# Replacements in a minibinder against an ArsR-type helix-turn-helix protein

A tyrosine stands on a helix in the middle of this site, offering both a flat ring for packing and a hydroxyl for hydrogen bonding. It belongs to the target, a bacterial HTH ArsR-type domain-containing protein. The binder was a helical minibinder of 70 residues.

Target sequence: MIYFNSGDQLLKFFEALSNPQRLKIIAVLSEGKQYVSQLARELNMSRPLLYLHLQKLEEANLVSSDMEILESGKAAKYYMLNSFNYEINEELIFKLASTLTMKKKN

Starting binder: SRQEKFEEFLERTYEKFEKYAARKSGGDIEEYAKLFKKFKKFLEKMQKKFENGGEFDTEEGMEEFEELFQ

This is the structural model for those sequences.
Amino acid sequence: MIYFNSGDQLLKFFEALSNPQRLKIIAVLSEGKQYVSQLARELNMSRPLLYLHLQKLEEANLVSSDMEILESGKAAKYYMLNSFNYEINEELIFKLASTLTMKKKN
Amino acid sequence: SRQEKFEEFLERTYEKFEKYAARKSGGDIEEYAKLFKKFKKFLEKMQKKFENGGEFDTEEGMEEFEELFQ
């Protein structure tokens, strides 16, 4: 469960969701944890680009990850969704806006 | 295209990184995780350089990769 303690945290949440590929990643992970290789194939996305998106989602605490080393010496990495469900309304924004410190990012 | 060349560059460094990290970590997941964290920082730096416009210098990017992982 995700809670907002500051306007900056709220802003990071919106920034993480403001991308079509990241929304698709969340949709896939909502059905269960996934290895990165499976995510990349399903989304037709290169692994390094996928990792950049996953990093944005991790920074917003929307996903978690784990890894194991295979016998070949290669890592098997997988991700899972941190479940979330909250109401976004003007009262939340009013409460948290005074705590904003971040500049707008592209 | 500029975008396609950048993505190809990232793919090449990813492939080289995985081979390097497999050898360097020697099956130690903690060591692999440390190396992978460095690689993610490298990817982020390259993305920022790419976003700053102009031609992305893939030769300079590869040299930076090699300084970190070779």
């Amino acid at each position: 469960m995700i809670y907002f303690n500051s306007g900056d945290q709220l802003l990071k949440f919106f920034e993480a969701l403001s991308n079509p590929q990241r929304l698709k990643i969340i949709a896939v992970l909502s059905e269960g944890k996934q290895y990165v290789s499976q995510l990349a194939r399903e989304l037709n996305m290169s692994r390094p680009l996928l990792y950049l998106h996953l990093q944005k989602l991790e920074e917003a605490n929307l996903v978690s990850s784990d890894m194991e080393i295979l016998e070949s010496g290669k890592a098997a990495k997988y991700y899972m969704l941190n479940s979330f469900n909250y109401e976004i309304n003007e009262e939340l924004i009013f409460k948290l806006a005074s705590t904003l410190t971040m500049k707008k990012k592209n | 295209s500029r975008q396609e060349k950048f993505e190809e560059f990232l793919e090449r460094t990813y492939e080289k990184f995985e081979k390097y990290a497999a050898r360097k970590s020697g099956g130690d997941i903690e060591e692999y995780a440390k190396l992978f964290k460095k690689f993610k920082k490298f990817l982020e730096k390259m993305q920022k350089k790419f976003e700053n416009g102009g031609e992305f210098d893939t030769e300079e990017g590869m040299e930076e990769f090699e300084e970190l992982f070779q």

Every structure and outcome here was computed, and none comes from an assay.

The tyrosine, Y51, shared its helix with target R47, P48, L49, L52 and Q55, just after the loop residue S46. Strands carrying M67, E68, I69, A75 and K77 formed the rest of the site. The binder's first helix laid E7, L10 and Y14 against the target helix. Its second helix met the strands with I29, Y32 and A33, reached target Y51 with F36, and continued toward target L52 with L43 and Q47.

Each round made replacements in the template, meaning the best design so far, and was compared with it.

## Round 1: L10F, E18D, A33L

Predicted affinity for the target after L10F, E18D and A33L was greatly reduced, and the starting design remained the template. Binder L10 had packed against target P48 and A33 against M67, while E18 only grazed A75 and K77. The variant could not be docked reliably. Enlarging two packed side chains may have crowded the interface, although the shorter acid at 18 could also have contributed.

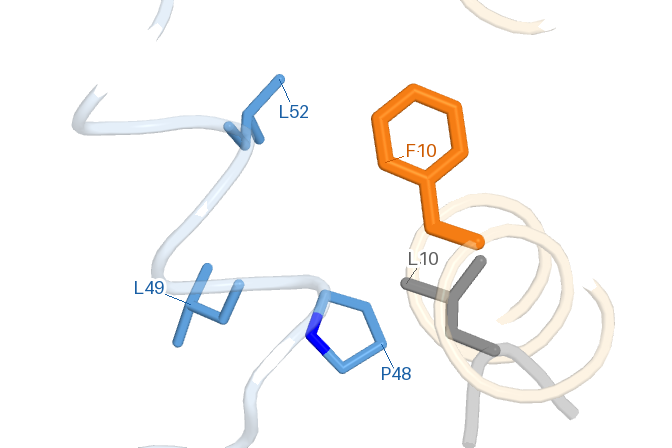
L10F beside target P48, L49 and L52, with the old side chain in gray, the new one in orange and target residues in blue. Only one of the repeated predictions is pictured each time, with dashes for its possible hydrogen bonds; the discussion ignores those that don't recur across predictions.

## Round 2: L10M, Y32F, L43Y

The variant with L10M, Y32F and L43Y was predicted to bind far worse and was dropped. Binder L10 and L43 had both rested on target P48, with L43 also touching L52. Binder Y32 had covered target M67, I69 and A75 and hydrogen-bonded to K77. Phenylalanine lacks the hydroxyl for that bond, and both leucine replacements changed the shape offered to P48. No dependable complex emerged to separate these effects.

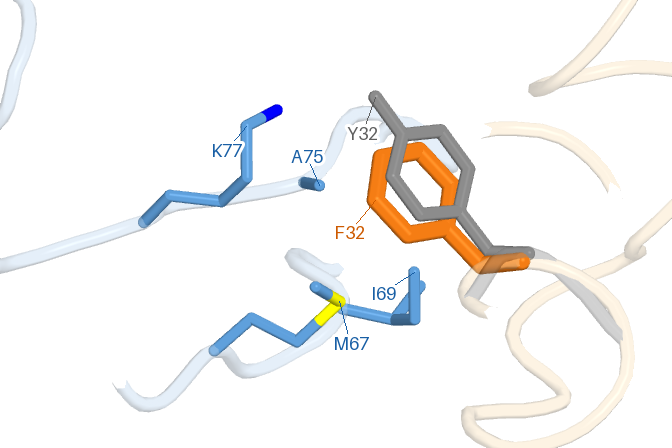
Y32F laid onto the earlier design's pose, with target M67, I69, A75 and K77.

## Round 3: F36V

Adding F36V was expected to make binding much weaker, so the template stood. The binder's F36 ring had packed against target Y51 and K77, and with valine the binder's placement became uncertain. Valine is nonpolar but short, and its branching near the backbone suits helices poorly. It probably could not fill the space the ring had occupied.

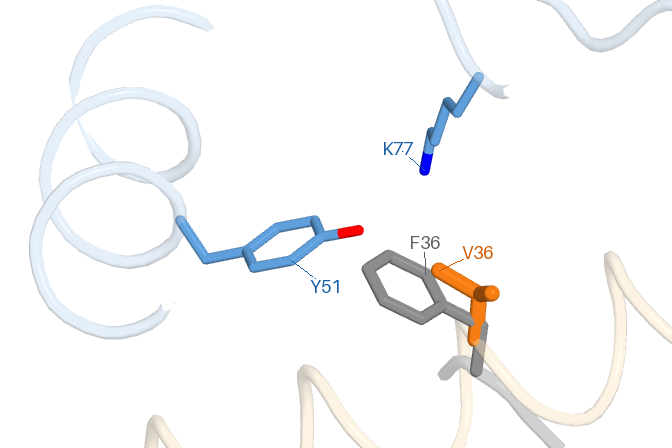
F36V with target Y51 and K77.

## Round 4: E7V, Y32T

After E7V and Y32T, computed affinity fell sharply, and neither was kept. Binder E7 had lain against target L49, and Y32 across the strands. There was no trustworthy new arrangement to inspect. Threonine has a hydroxyl but little of tyrosine's reach, and both new residues are unfavorable in helices, so either might have been responsible.

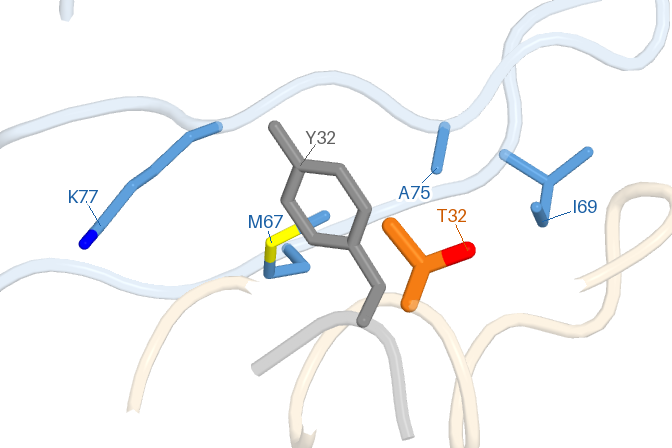
Y32T with target M67, I69, A75 and K77.

## Round 5: F36G

The F36G variant bound far worse in the prediction and was discarded. Glycine removed the whole side chain that had met target Y51 and K77, and no clear binding position remained. Together with F36V, this suggested that binder position 36 needed enough bulk to reach the target. Glycine may also have loosened the helix.

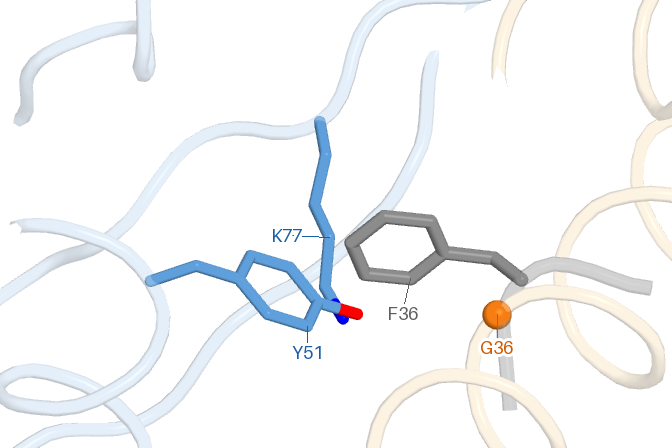
F36G with target Y51 and K77.

## Round 6: E18N, I29F

Introducing E18N and I29F was predicted to weaken binding greatly, leaving the template unchanged. Binder I29 had fitted against target M67, E68 and I69, whereas E18 had been marginal. The variant found no convincing placement. A rigid ring may have fitted the strands poorly, but the lost charge at 18 could not be excluded as a cause.

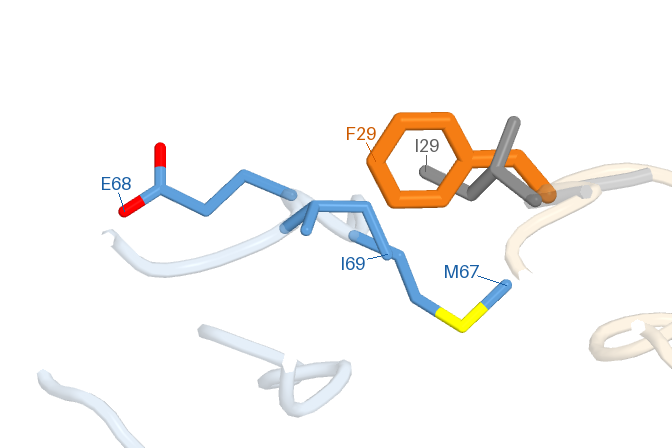
I29F with target M67, E68 and I69.

## Round 7: E18L

Modelled affinity after E18L alone was greatly reduced, and the replacement was dropped. Binder E18 had only brushed target A75 and K77, yet leucine left the complex without a reliable structure. Such faint contacts did not explain so large a loss. The result also cautioned against blaming only the packed positions in rounds 1 and 6, where E18 had changed too.

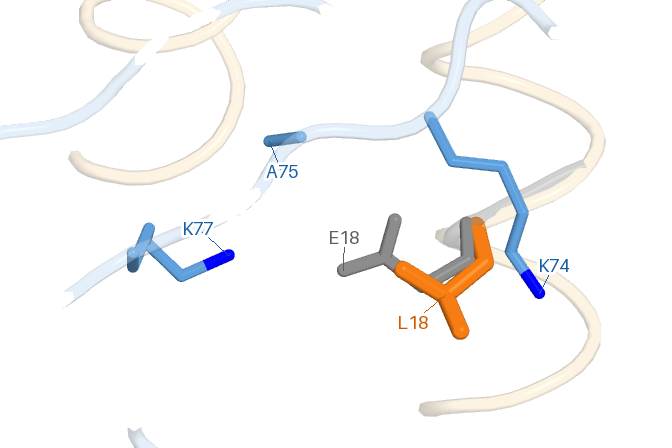
E18L laid onto the earlier design's pose, with target K74, A75 and K77.

## Round 8: Y32R

With Y32R, the binder was predicted to bind about the same, and the template kept its tyrosine. Arginine still packed on target M67 and I69. It gave up the A75 contact and the hydrogen bond to K77, but bonded to the backbone of target G73. Its long hydrocarbon stem and polar tip apparently did a similar job, so a ring was not essential here.

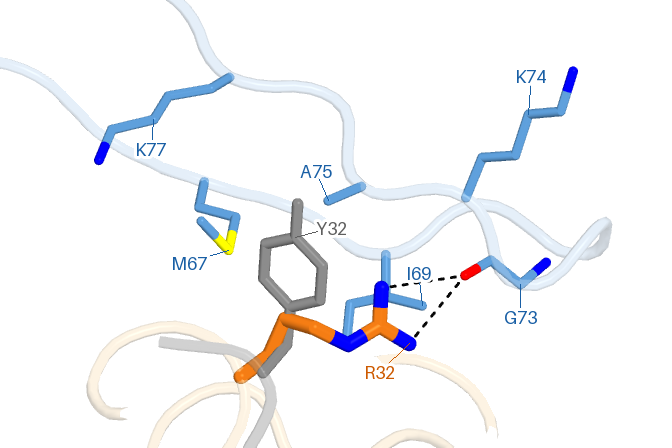
Y32R with target M67, I69, G73, K74, A75 and K77.

## Round 9: E11Y, Y14E, E44H

Adding E11Y, Y14E and E44H made predicted binding much weaker, and none was retained. Binder Y14 had packed on target R47, P48 and Y51, with E11 skimming S46, R47 and P48. Binder E44 had hydrogen-bonded to target Q55 while lying near the like charge of E59. The new complex was too uncertain to read. Trading a broadly packed ring for an acid was a plausible cause, though it was not tested alone.

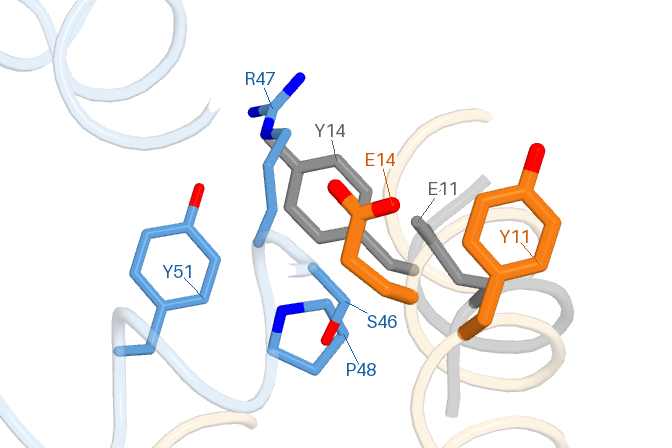
Y14E and E11Y with target S46, R47, P48 and Y51.

## Round 10: D28M

Predicted affinity after D28M improved, and this variant became the template. In the binder's loop, D28 had made no lasting contact with the target, and methionine only grazed target I69. Removing a charge near the nonpolar strand surface may have helped, but the contact itself was too slight to account for the gain.

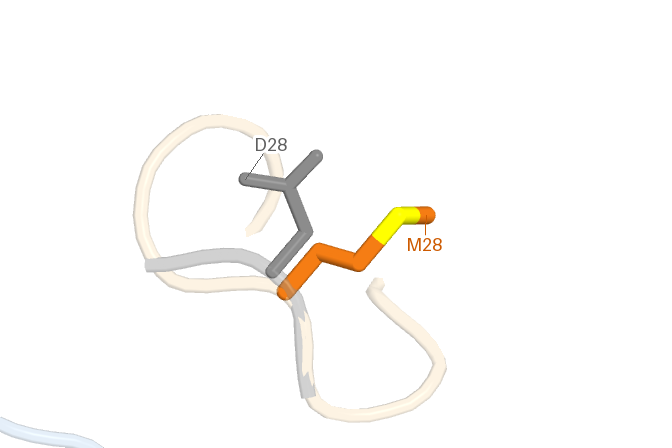
D28M, with no target residue close enough to be drawn.

## Round 11: Y14F

The Y14F variant was modelled as binding worse, so the D28M template stayed. Phenylalanine packed on target R47, P48 and Y51 just as tyrosine had, and binder E18 gained a salt bridge to R47. Only a hydroxyl had been removed, and the contacts did not explain the decline.

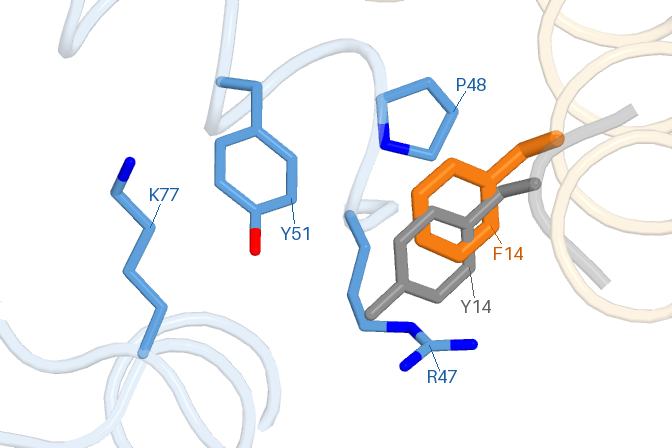
Y14F with target R47, P48, Y51 and K77.

## Round 12: A22R, I29Y, F36W

Together, A22R, I29Y and F36W were expected to make binding far weaker, and all were dropped. Binder A22 had just reached target G73, I29 had lain on the strands, and F36 had met Y51 and K77. All three side chains grew, and the binder no longer settled convincingly on the target. Crowding was a reasonable inference, but its location was unknown.

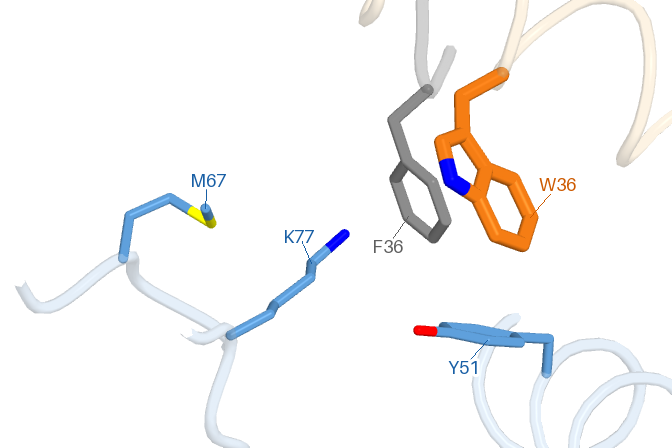
F36W with target Y51, M67 and K77.

## Round 13: G27I

Computed affinity after G27I was reduced, and the template kept its glycine. In the binder's loop, isoleucine touched target I69 as faintly as glycine had, while binder F36 lost its packing on target K77. Glycine allows backbone angles that isoleucine resists, so the replacement may have strained the loop without adding useful contact.

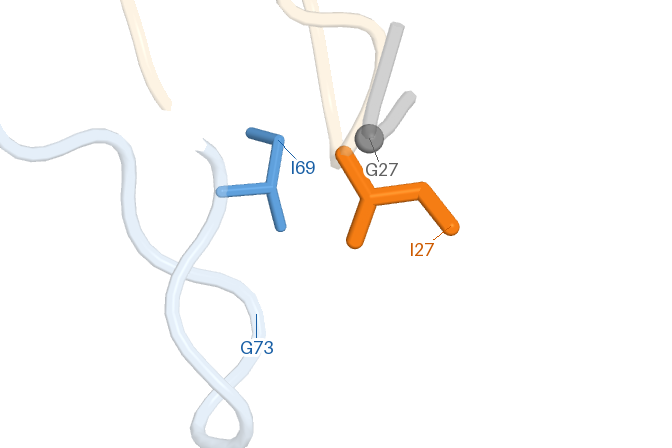
G27I with target I69 and G73.

## Round 14: A22E, K40E

The variant carrying A22E and K40E was predicted to bind worse and was set aside. In this template, binder A22 had grazed target G73, and K40 had only brushed Q55 and E58. The new E22 formed a salt bridge with target K74, and E40 formed one with K77. Binder Y14 also gained a hydrogen bond to target R47, but F36 lost its packing on K77. Exposed salt bridges compete with water, which may be why the new pairs did not pay off.

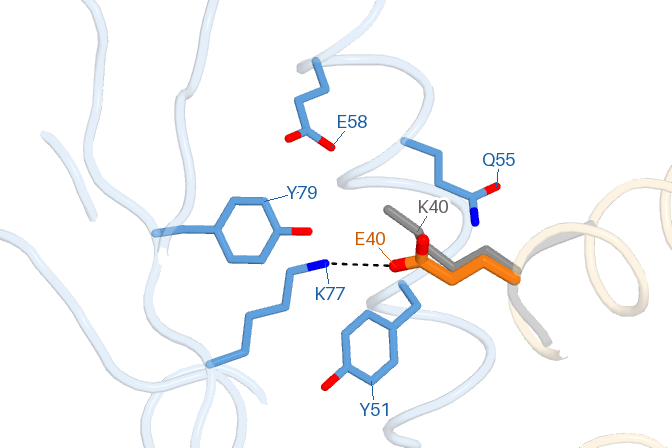
K40E with target Y51, Q55, E58, K77 and Y79.

## Round 15: E11N, K40L, Q47A

Adding E11N, K40L and Q47A made predicted binding tighter, and all three joined D28M in the template. Binder N11 hydrogen-bonded to target S46, which glutamate had only skimmed. Binder L40 packed on target Y51, replacing lysine's faint contacts, and A47 kept glutamine's contact with target L52. A short amide suits a serine hydroxyl and leucine suits an aromatic face, but no replacement could be credited individually. Binder F36 again lost its packing on target K77, so that contact was evidently dispensable here.

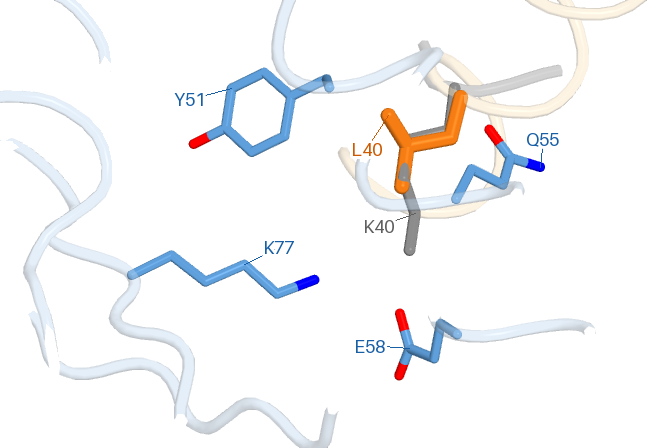
K40L with target Y51, Q55, E58 and K77.

## Round 16: Y14F, F36L

With Y14F and F36L, the binder was predicted to bind better, and both entered the template. Binder F14 kept the packing on target R47, P48 and Y51. Binder F36 had by now been touching target Y51 and M67, and leucine retained only Y51. Elsewhere, binder I29 gained packing on target A75, and L40 gained a backbone hydrogen bond with target Q55.

Leucine reaches farther than valine or glycine, and may have maintained contact while letting the helix settle. Y14F alone had lowered predicted affinity on an earlier template, so its effect may depend on its neighbors, or F36L may have outweighed it.

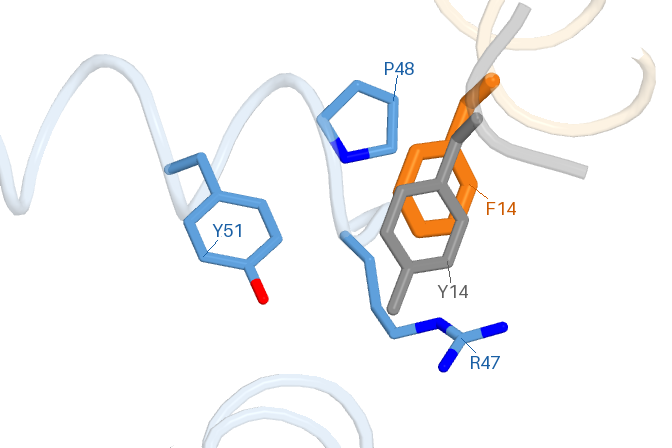
Y14F with target R47, P48 and Y51.

## Round 17: L36R, E51Q

Modelled affinity after L36R and E51Q was greatly reduced, and the template stood. Binder R36 still packed on target Y51 and added a hydrogen bond to it, but binder I29 lost its packing on target M67. The binder's own E51 had made no stable contact, and glutamine there only grazed target K56. A positive charge in this largely nonpolar region, near target K77, was the likelier cause, though it was not isolated.

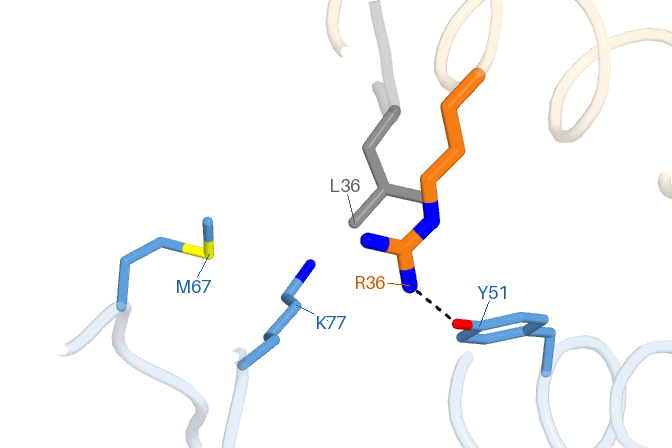
L36R with target Y51, M67 and K77.

## Round 18: E18T, E44Q

The E18T and E44Q variant was predicted to bind about the same and was not adopted. Binder E18 had been forming a salt bridge with target R47, whereas threonine made no lasting contact. Binder E44 had brushed target L52 and Q55, and glutamine hydrogen-bonded to E59. Binder F14 also lost its packing on target Y51. Gains and losses may have cancelled. Unlike the starting design in round 7, this template tolerated losing E18, at least in this combination.

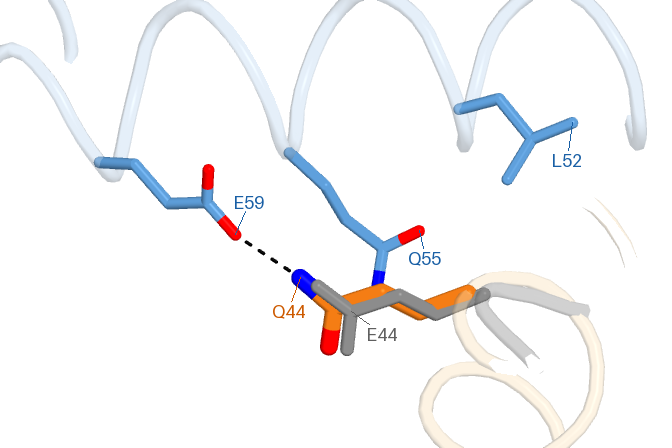
E44Q with target L52, Q55 and E59.

## The resulting design

The best design overall came from round 16 and carried E11N, Y14F, D28M, F36L, K40L and Q47A. It was predicted to bind far better than the starting design, with a confidently modelled interface.

Final binder: SRQEKFEEFLNRTFEKFEKYAARKSGGMIEEYAKLLKKFLKFLEKMAKKFENGGEFDTEEGMEEFEELFQ

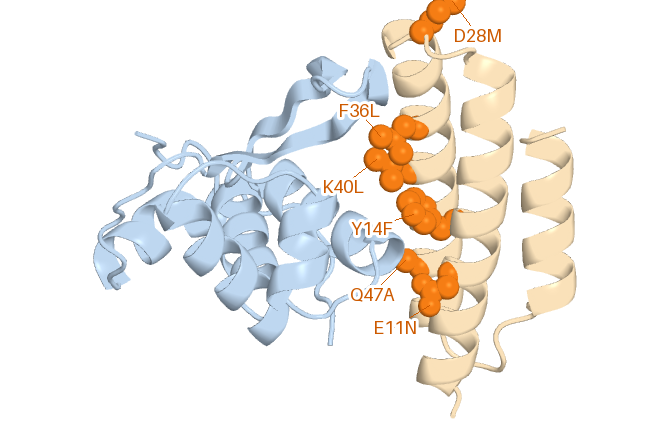
The whole final complex, with the target in pale blue, the binder in pale orange and side chains that differ from the start as orange spheres.

## What this target wants from a binder

The predictions favored nonpolar packing around target Y51, supplied by a ring at binder position 14 and leucines at 36 and 40. Binder L10 and L43 covered target P48, while F6, L43 and A47 met L52. On the strands, the favored design kept I29 and a small A33 against target M67. Position 32 accepted tyrosine or arginine, both long side chains with polar tips.

At the edges, the favored design paired binder N11 with target S46 and binder E18 with target R47. In the binder's loop, the predictions preferred glycine to isoleucine at 27 and methionine to aspartate at 28.

They argued against valine or glycine at 36 and, in the starting design, leucine at 18. Less certainly, because these came in groups, they disfavored a charge at 36, an acid at 14 and bulkier residues at 10, 29, 33 and 43. Extra salt bridges and hydrogen bonds did not reliably raise predicted affinity, so the predictions favor securing the nonpolar fit around target P48, Y51 and M67 first.